# Mutating a minibinder against an MPN domain protein

The target is an MPN domain-containing protein from Sporomusaceae, possibly a single domain of it. Its binding site is mostly helical, with a nonpolar patch bordered by charged residues.

Target sequence: MLNQTNLSGMADEELLAAILEKSVVQELMAQYGSVQQLLWQASKQELEAIKGIGTAKARKIQCLAEIAKRIYRVNNELPPVIKTPGDAFKRMEDMQFLAVEQFRVIYLNTKNGIIAEEVVAQGTINSTIVGGRELFRKAVRLLAASIILVHNHPSGDARPSQEDIDITRRLVEAGKLLDITILDHVIIGKGKFESLKERGVL

Starting binder, 79 residues: SPRLIDFDWLSALADQVIAKARKLPVSDLSIWMPKVALFTLGDNARELYRKTGDREKYEEVMRKYQELFAIYEDMKRRL

Folding the sequences together gives this model.
Amino acid sequence: MLNQTNLSGMADEELLAAILEKSVVQELMAQYGSVQQLLWQASKQELEAIKGIGTAKARKIQCLAEIAKRIYRVNNELPPVIKTPGDAFKRMEDMQFLAVEQFRVIYLNTKNGIIAEEVVAQGTINSTIVGGRELFRKAVRLLAASIILVHNHPSGDARPSQEDIDITRRLVEAGKLLDITILDHVIIGKGKFESLKERGVL
Amino acid sequence: SPRLIDFDWLSALADQVIAKARKLPVSDLSIWMPKVALFTLGDNARELYRKTGDREKYEEVMRKYQELFAIYEDMKRRL
Repeated sequence: MLNQTNLSGMADEELLAAILEKSVVQELMAQYGSVQQLLWQASKQELEAIKGIGTAKARKIQCLAEIAKRIYRVNNELPPVIKTPGDAFKRMEDMQFLAVEQFRVIYLNTKNGIIAEEVVAQGTINSTIVGGRELFRKAVRLLAASIILVHNHPSGDARPSQEDIDITRRLVEAGKLLDITILDHVIIGKGKFESLKERGVL
Repeated sequence: SPRLIDFDWLSALADQVIAKARKLPVSDLSIWMPKVALFTLGDNARELYRKTGDREKYEEVMRKYQELFAIYEDMKRRL
């Protein structure tokens, strides 16, 4: 029963019993020893062999296990790193196939490891990135040391427009006050990219 | 696990931002610096207050926010 219960104070088995039947959880603990062992080790076939567990319950347990594994991998894997503009291009290669202009931001730690990626705008106008309010709010929130901007030109031409250059320079200046470095702005065309850092804009 | 900001960190950032902003030349480009910093400080301070309830530290950051706002408004008048 979950009526007004403090979930953070409940044992793992008690939480699972709130989702499944208590008798089913008792069988699972008897076989696996802990919720952790259950979620990491149980197969569909093993689950379906347990009395009281049909296909639907086995699927729920497998989904819970997959979500738990994904959270664990995020917290314990070393983040991918970006060392060159080509690394950013390879990371964002799908952007060359977009039919509309899209702006993404890669947030990096002090080791150039990726801590987050965001789509920050899409459509015909890139003025939504002007001012940088949301971009820098999140950068500070995440304790990002640096940022890479990436956007595509649906035309396939990776050459920067004057607006691209102007916006980049504004963001570089805004970041200086916050000690957040804009490492590059990478523009993706068809099968190619341009780095504003390599073009001397940054 | 990732680091999270707290009020002491945000207050120190505000001090650094204010010190740098006082030295800025006024231009179309430089005005972006305090503008972005203002909403960054304000947005993060409000979120930290929502999570912690620490009114004293929130008010400390917001006093620094107001100092930066005055610098920004002066820069706008001179632009």

None of these binders has been made or tested; all structures and outcomes are computed. Each mutant is compared with the baseline, the highest-ranked binder so far, and a mutation is carried forward only where stated.

## Tryptophan in place of Val36

Q: Binder Val36 rests against target Phe136 and Ala174. With tryptophan here, is predicted binding up, down or flat?

A: Down. The mutant has no reliable pose, perhaps because the double ring cannot fit the space valine occupies.

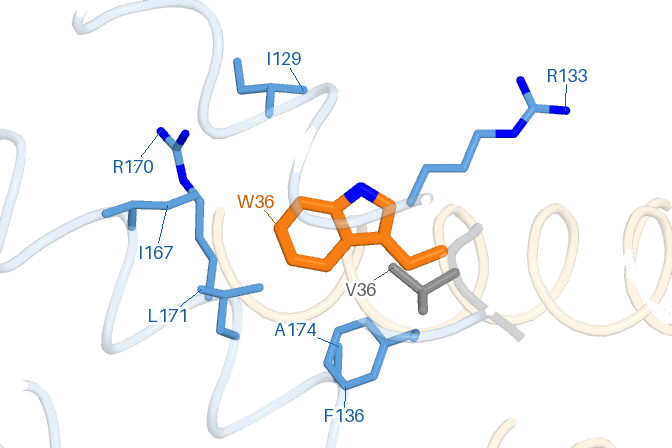
Tryptophan (orange) in place of Val36 (gray), with target residues in blue, including Phe136, Leu171 and Ala174. In every panel, a dashed line is a polar contact in that particular model; the description keeps to bonds found in a majority of the models.

## Tyrosine in place of Val36

Q: Would tyrosine in place of the same valine, beside target Phe136 and Ala174, improve predicted binding?

A: No, it is a lateral change. Tyrosine keeps both contacts and adds target Gly132 and Leu171, while binder Trp32 loses target Gly131. A single ring apparently fits, without net benefit.

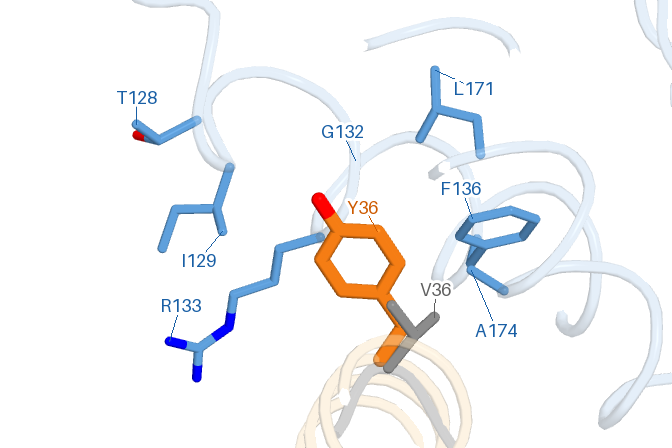
Tyrosine in place of Val36, with target Gly132, Phe136, Leu171 and Ala174.

## Phenylalanine in place of Trp32

Q: Binder Trp32 lies against target Gly131 and Arg170. Is phenylalanine here bad news for predicted binding?

A: It is neither good nor bad. Phenylalanine retains both partners and reaches target Ala174, suggesting that a smaller aromatic ring suffices.

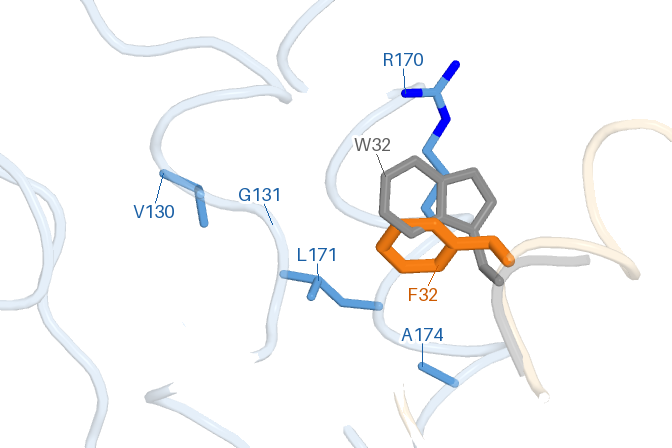
Phenylalanine in place of Trp32, with target Gly131, Arg170 and Ala174.

## Tyrosine in place of Thr40

Q: Thr40, in the binder's second helix, contacts target Val140 and Leu178. How does tyrosine here affect computed affinity?

A: Computed affinity falls sharply, and no dependable pose emerges. The long ring probably holds the helix away from the target.

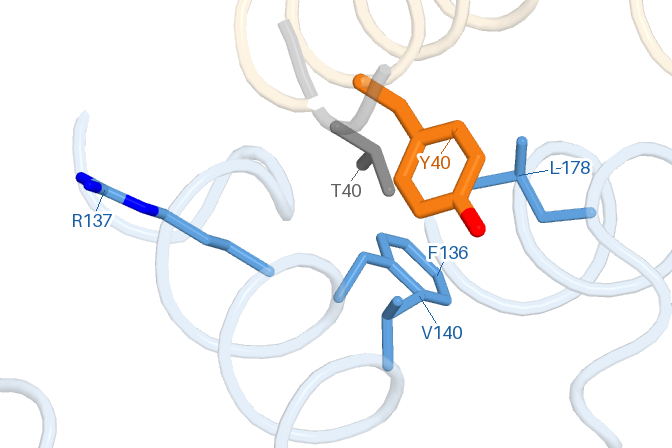
Tyrosine in place of Thr40, with target Phe136, Val140 and Leu178.

## Arginine in place of Met33

Q: Binder Met33 lies along target Glu173 and Leu177. How does modelled binding shift, if at all, with arginine here?

A: It shifts far downward, leaving the pose uncertain. Although arginine could pair with the glutamate, burying its charge beside the leucine may cost more than that gains.

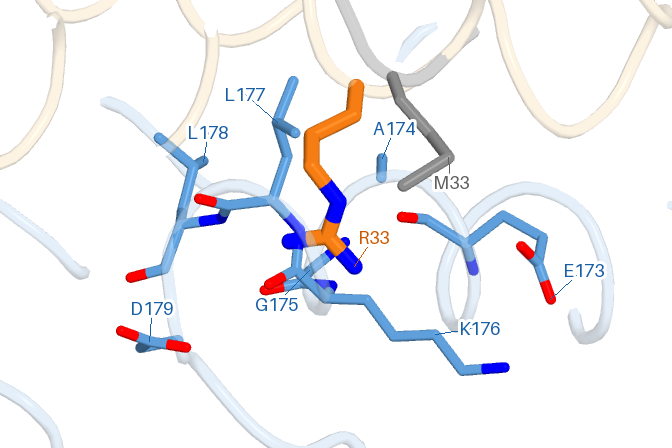
Arginine in place of Met33, overlaid on the baseline pose, with target Glu173 and Leu177.

## Tyrosine in place of Arg3

Q: Arg3, in the binder's opening loop, touches target Leu143. Does tyrosine here send predicted binding up or down, or leave it flat?

A: Flat. The ring contacts target Arg141 instead, in what seems an even trade.

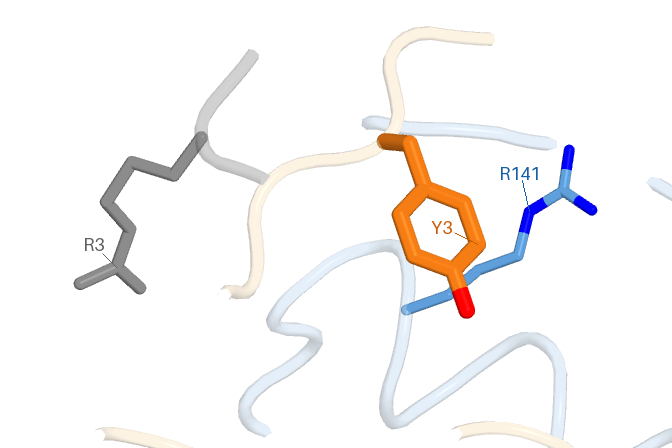
Tyrosine in place of Arg3, with target Arg141 and the baseline overlaid on the mutant's pose.

## Phenylalanine in place of Ala37

Q: Binder Ala37 only grazes target Leu177 and Leu178. Would phenylalanine here improve predicted binding?

A: No, it is a major setback, with no trustworthy pose. Alanine's light contact probably reflects its small size, and need not imply a cavity waiting to be filled.

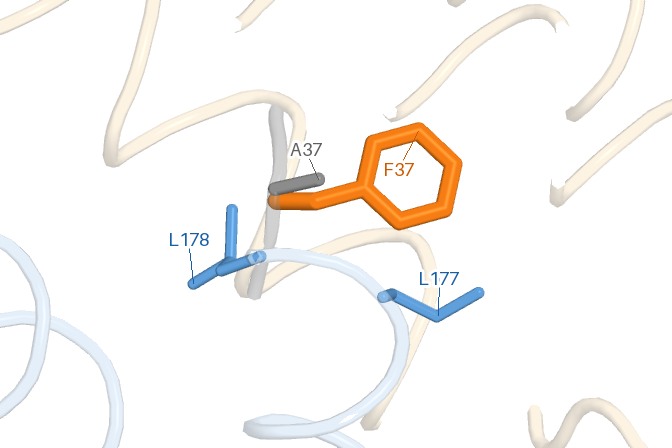
Phenylalanine in place of Ala37, with target Leu177 and Leu178.

## Lysine in place of Asn44

Q: Binder Asn44 brushes target Arg137, Val140 and Arg141. Is lysine here bad news for expected binding?

A: Yes, very bad news. The mutant cannot be placed with confidence, plausibly because the two target arginines repel the added positive charge.

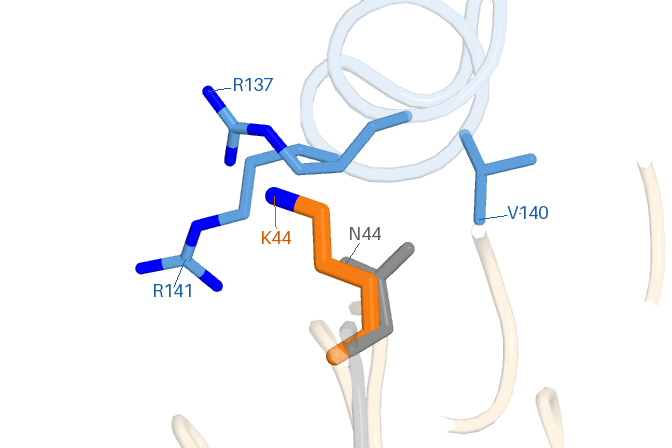
Lysine in place of Asn44, overlaid on the baseline pose, with target Arg137, Val140 and Arg141.

## Lysine in place of Ile5

Q: The binder's loop residue Ile5 sits on target Val140 and Leu143. What does lysine here do to predicted affinity?

A: Predicted affinity decreases, and the pose becomes unreliable. A flexible, charged chain likely covers this nonpolar surface less well than branched isoleucine.

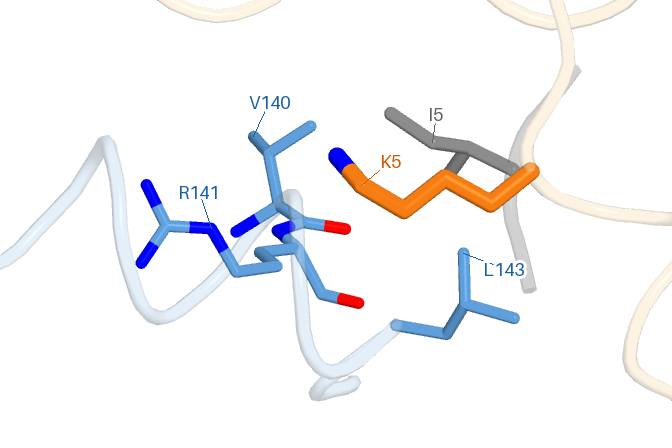
Lysine in place of Ile5, with target Val140, Arg141 and Leu143.

## Lysine in place of Gln16

Q: Gln16, in the binder's first helix, just reaches target Asp179. Which way, if any, does lysine here shift predicted binding?

A: Upward, and this mutant becomes the baseline. Lys16 holds no consistent target contact in this structure, though binder Leu24 now meets target Leu177. Attraction to the aspartate may help, but these contacts do not establish the cause.

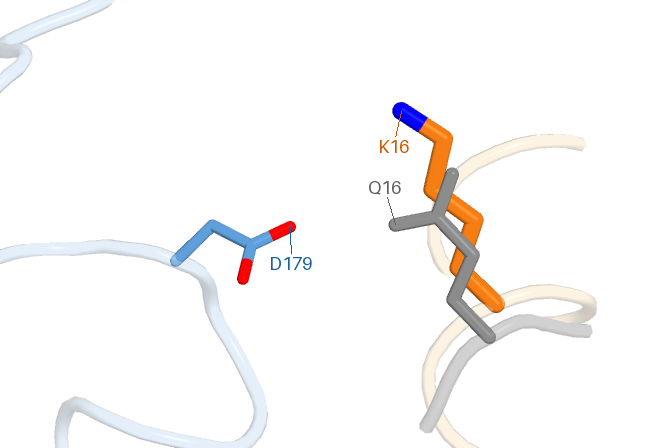
Lysine in place of Gln16, with target Asp179.

## Isoleucine in place of Pro34

Q: Pro34, within the binder's second helix, presses on target Leu177. With isoleucine here, is computed binding up, down or flat?

A: Up by a wide margin, so Ile34 joins Lys16 in the baseline. Isoleucine itself only skims that leucine. Elsewhere, binder Ile5 gains a backbone-to-backbone hydrogen bond with target Arg141, and binder Val17 and Trp32 reach target Leu178 and Leu171, respectively. Proline lacks the amide hydrogen used in helical hydrogen bonds, so replacing it may regularize the helix and seat the whole binder better.

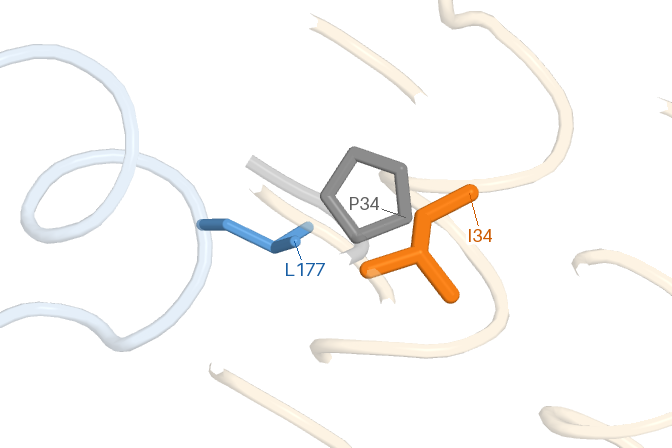
Isoleucine in place of Pro34, with target Leu177.

## Valine in place of Leu10

Q: Binder Leu10 makes glancing contact with target Val140. Would valine here improve on the baseline's predicted binding?

A: No, it is a sideways move. The shorter chain has no lasting target contact. Binder Ile5 loses its backbone hydrogen bond while binder Asn44 settles against target Val140, changes that may offset each other.

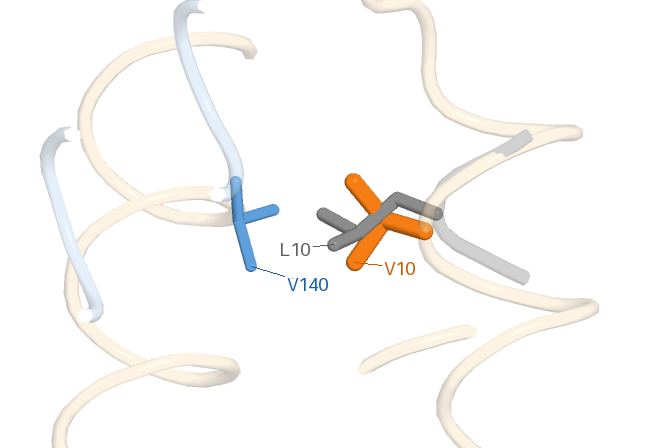
Valine in place of Leu10, with target Val140.

## Glutamine in place of Phe39

Q: Binder Phe39 leans on target Arg133. Is glutamine here bad news for modelled binding?

A: No, nor is it good news. Glutamine lies against the same arginine, so an aromatic ring appears unnecessary.

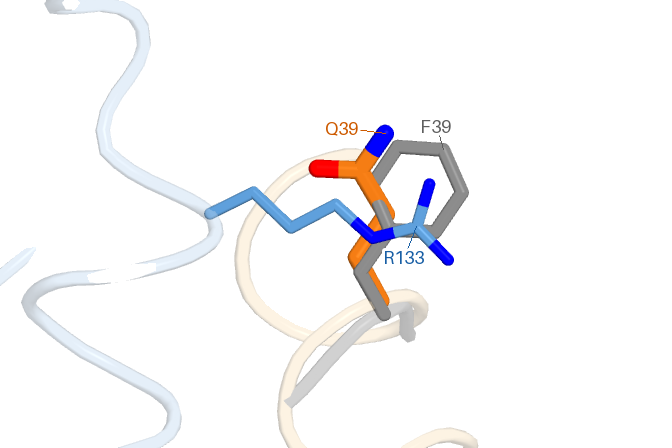
Glutamine in place of Phe39, with target Arg133.

## Valine in place of Thr40

Q: Binder Thr40 now contacts target Phe136, Val140 and Leu178. What effect does valine here have on predicted affinity?

A: None discernible. Valine keeps those partners and adds target Arg137. Binder Asp43 switches its salt bridge from target Arg133 to Arg137, which binder Phe39 also reaches. Unlike tyrosine, valine resembles threonine in shape, suggesting that size matters more here than the hydroxyl.

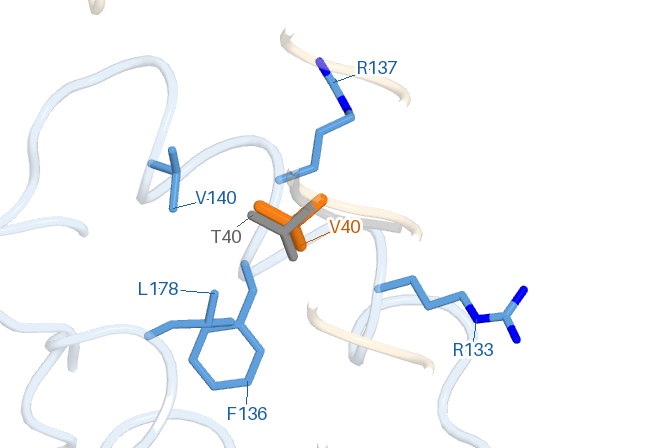
Valine in place of Thr40, with target Phe136, Arg137, Val140 and Leu178.

## Tyrosine in place of Leu4

Q: The binder's loop residue Leu4 touches target Leu142. Does computed binding shift with tyrosine here?

A: Not appreciably. Tyrosine keeps that contact and adds target Arg141, while binder Thr40 loses target Phe136, possibly cancelling any gain.

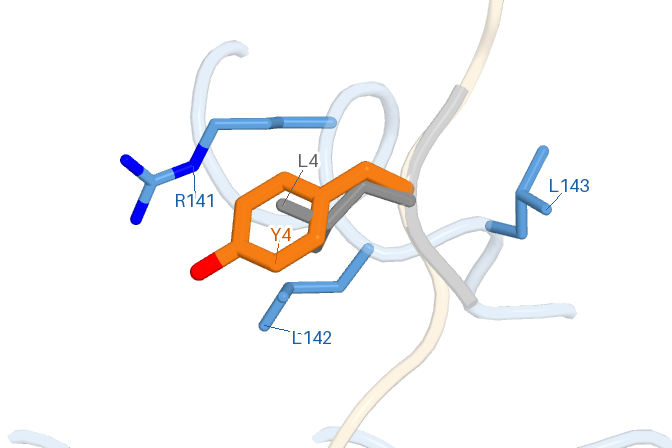
Tyrosine in place of Leu4, with target Arg141, Leu142 and Leu143.

## Phenylalanine in place of Trp32, on the current baseline

Q: Binder Trp32 now meets target Arg170, Leu171 and Ala174. With phenylalanine here, is predicted binding up, down or flat?

A: Flat again. The ring contacts target Gly131 and Arg170, while binder Met33 picks up target Ala174. Binder Glu47 gains a salt bridge to target Arg141, and binder Thr40 loses target Phe136. The interface seems to adjust around either ring.

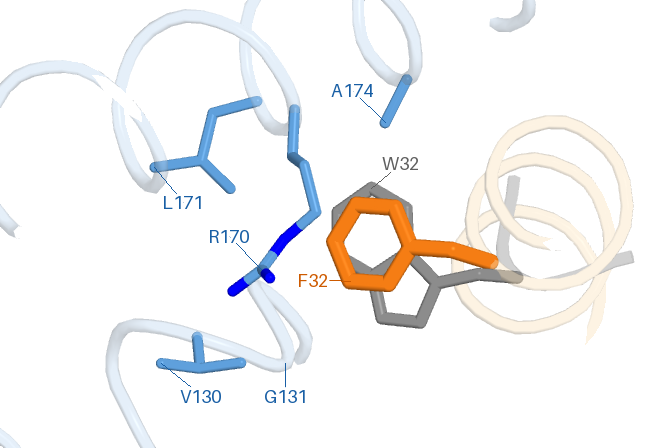
Phenylalanine in place of Trp32, with target Gly131, Arg170, Leu171 and Ala174.

## Valine in place of Ser1

Q: Binder Ser1 has no regular partner on the target. Would valine here improve expected binding?

A: No, it ranks about the same. Valine scarcely reaches target Asn75, probably too lightly to matter.

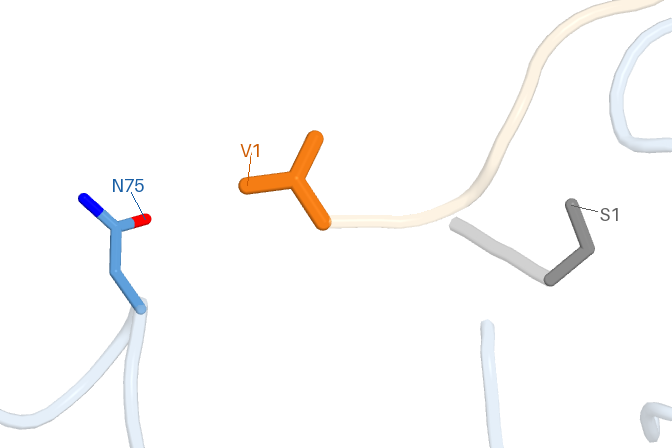
Valine in place of Ser1, with target Asn75 and the baseline overlaid on the mutant's pose.

## What this target wants from a binder

The best design has lysine in place of Gln16 and isoleucine in place of Pro34. It ranks far above the start, with a confidently predicted interface in which binder Lys16 does form a salt bridge to target Asp179.

Final sequence: SPRLIDFDWLSALADKVIAKARKLPVSDLSIWMIKVALFTLGDNARELYRKTGDREKYEEVMRKYQELFAIYEDMKRRL

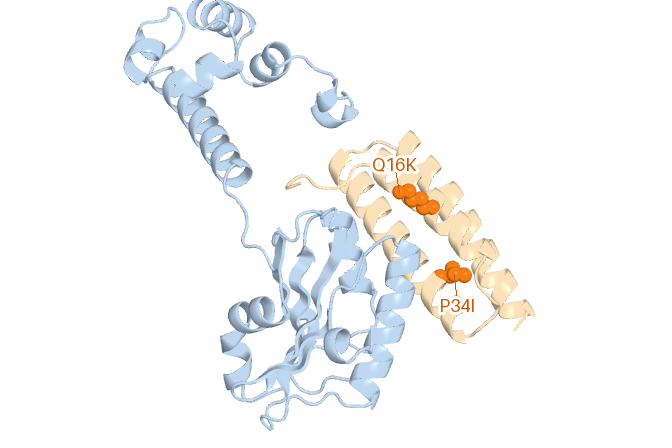
The final complex, with the target pale blue, the binder pale orange, and binder Lys16 and Ile34 as orange spheres.

The predictions favor nonpolar cover for the target's patch: binder Ile5, Trp9 and Leu13 over target Val140 and Leu143, and binder Val17 and Met33 against target Leu177. The binder's second helix fares best with proline replaced at position 34, alanine at 37, and compact threonine or valine at 40. Around the edge, binder Lys16 and Lys20 complement target Asp179, while binder Asp43 pairs with target Arg133.

Binder positions 1, 3, 4, 10, 32 and 39 tolerate the alternatives tried, and 36 accepts tyrosine, but added contacts alone do not ensure stronger predicted binding. The predictions argue against tryptophan at 36, bulky rings at 37 or 40, and positive charge at the nonpolar positions 5 and 33 or at 44, beside the target's arginines.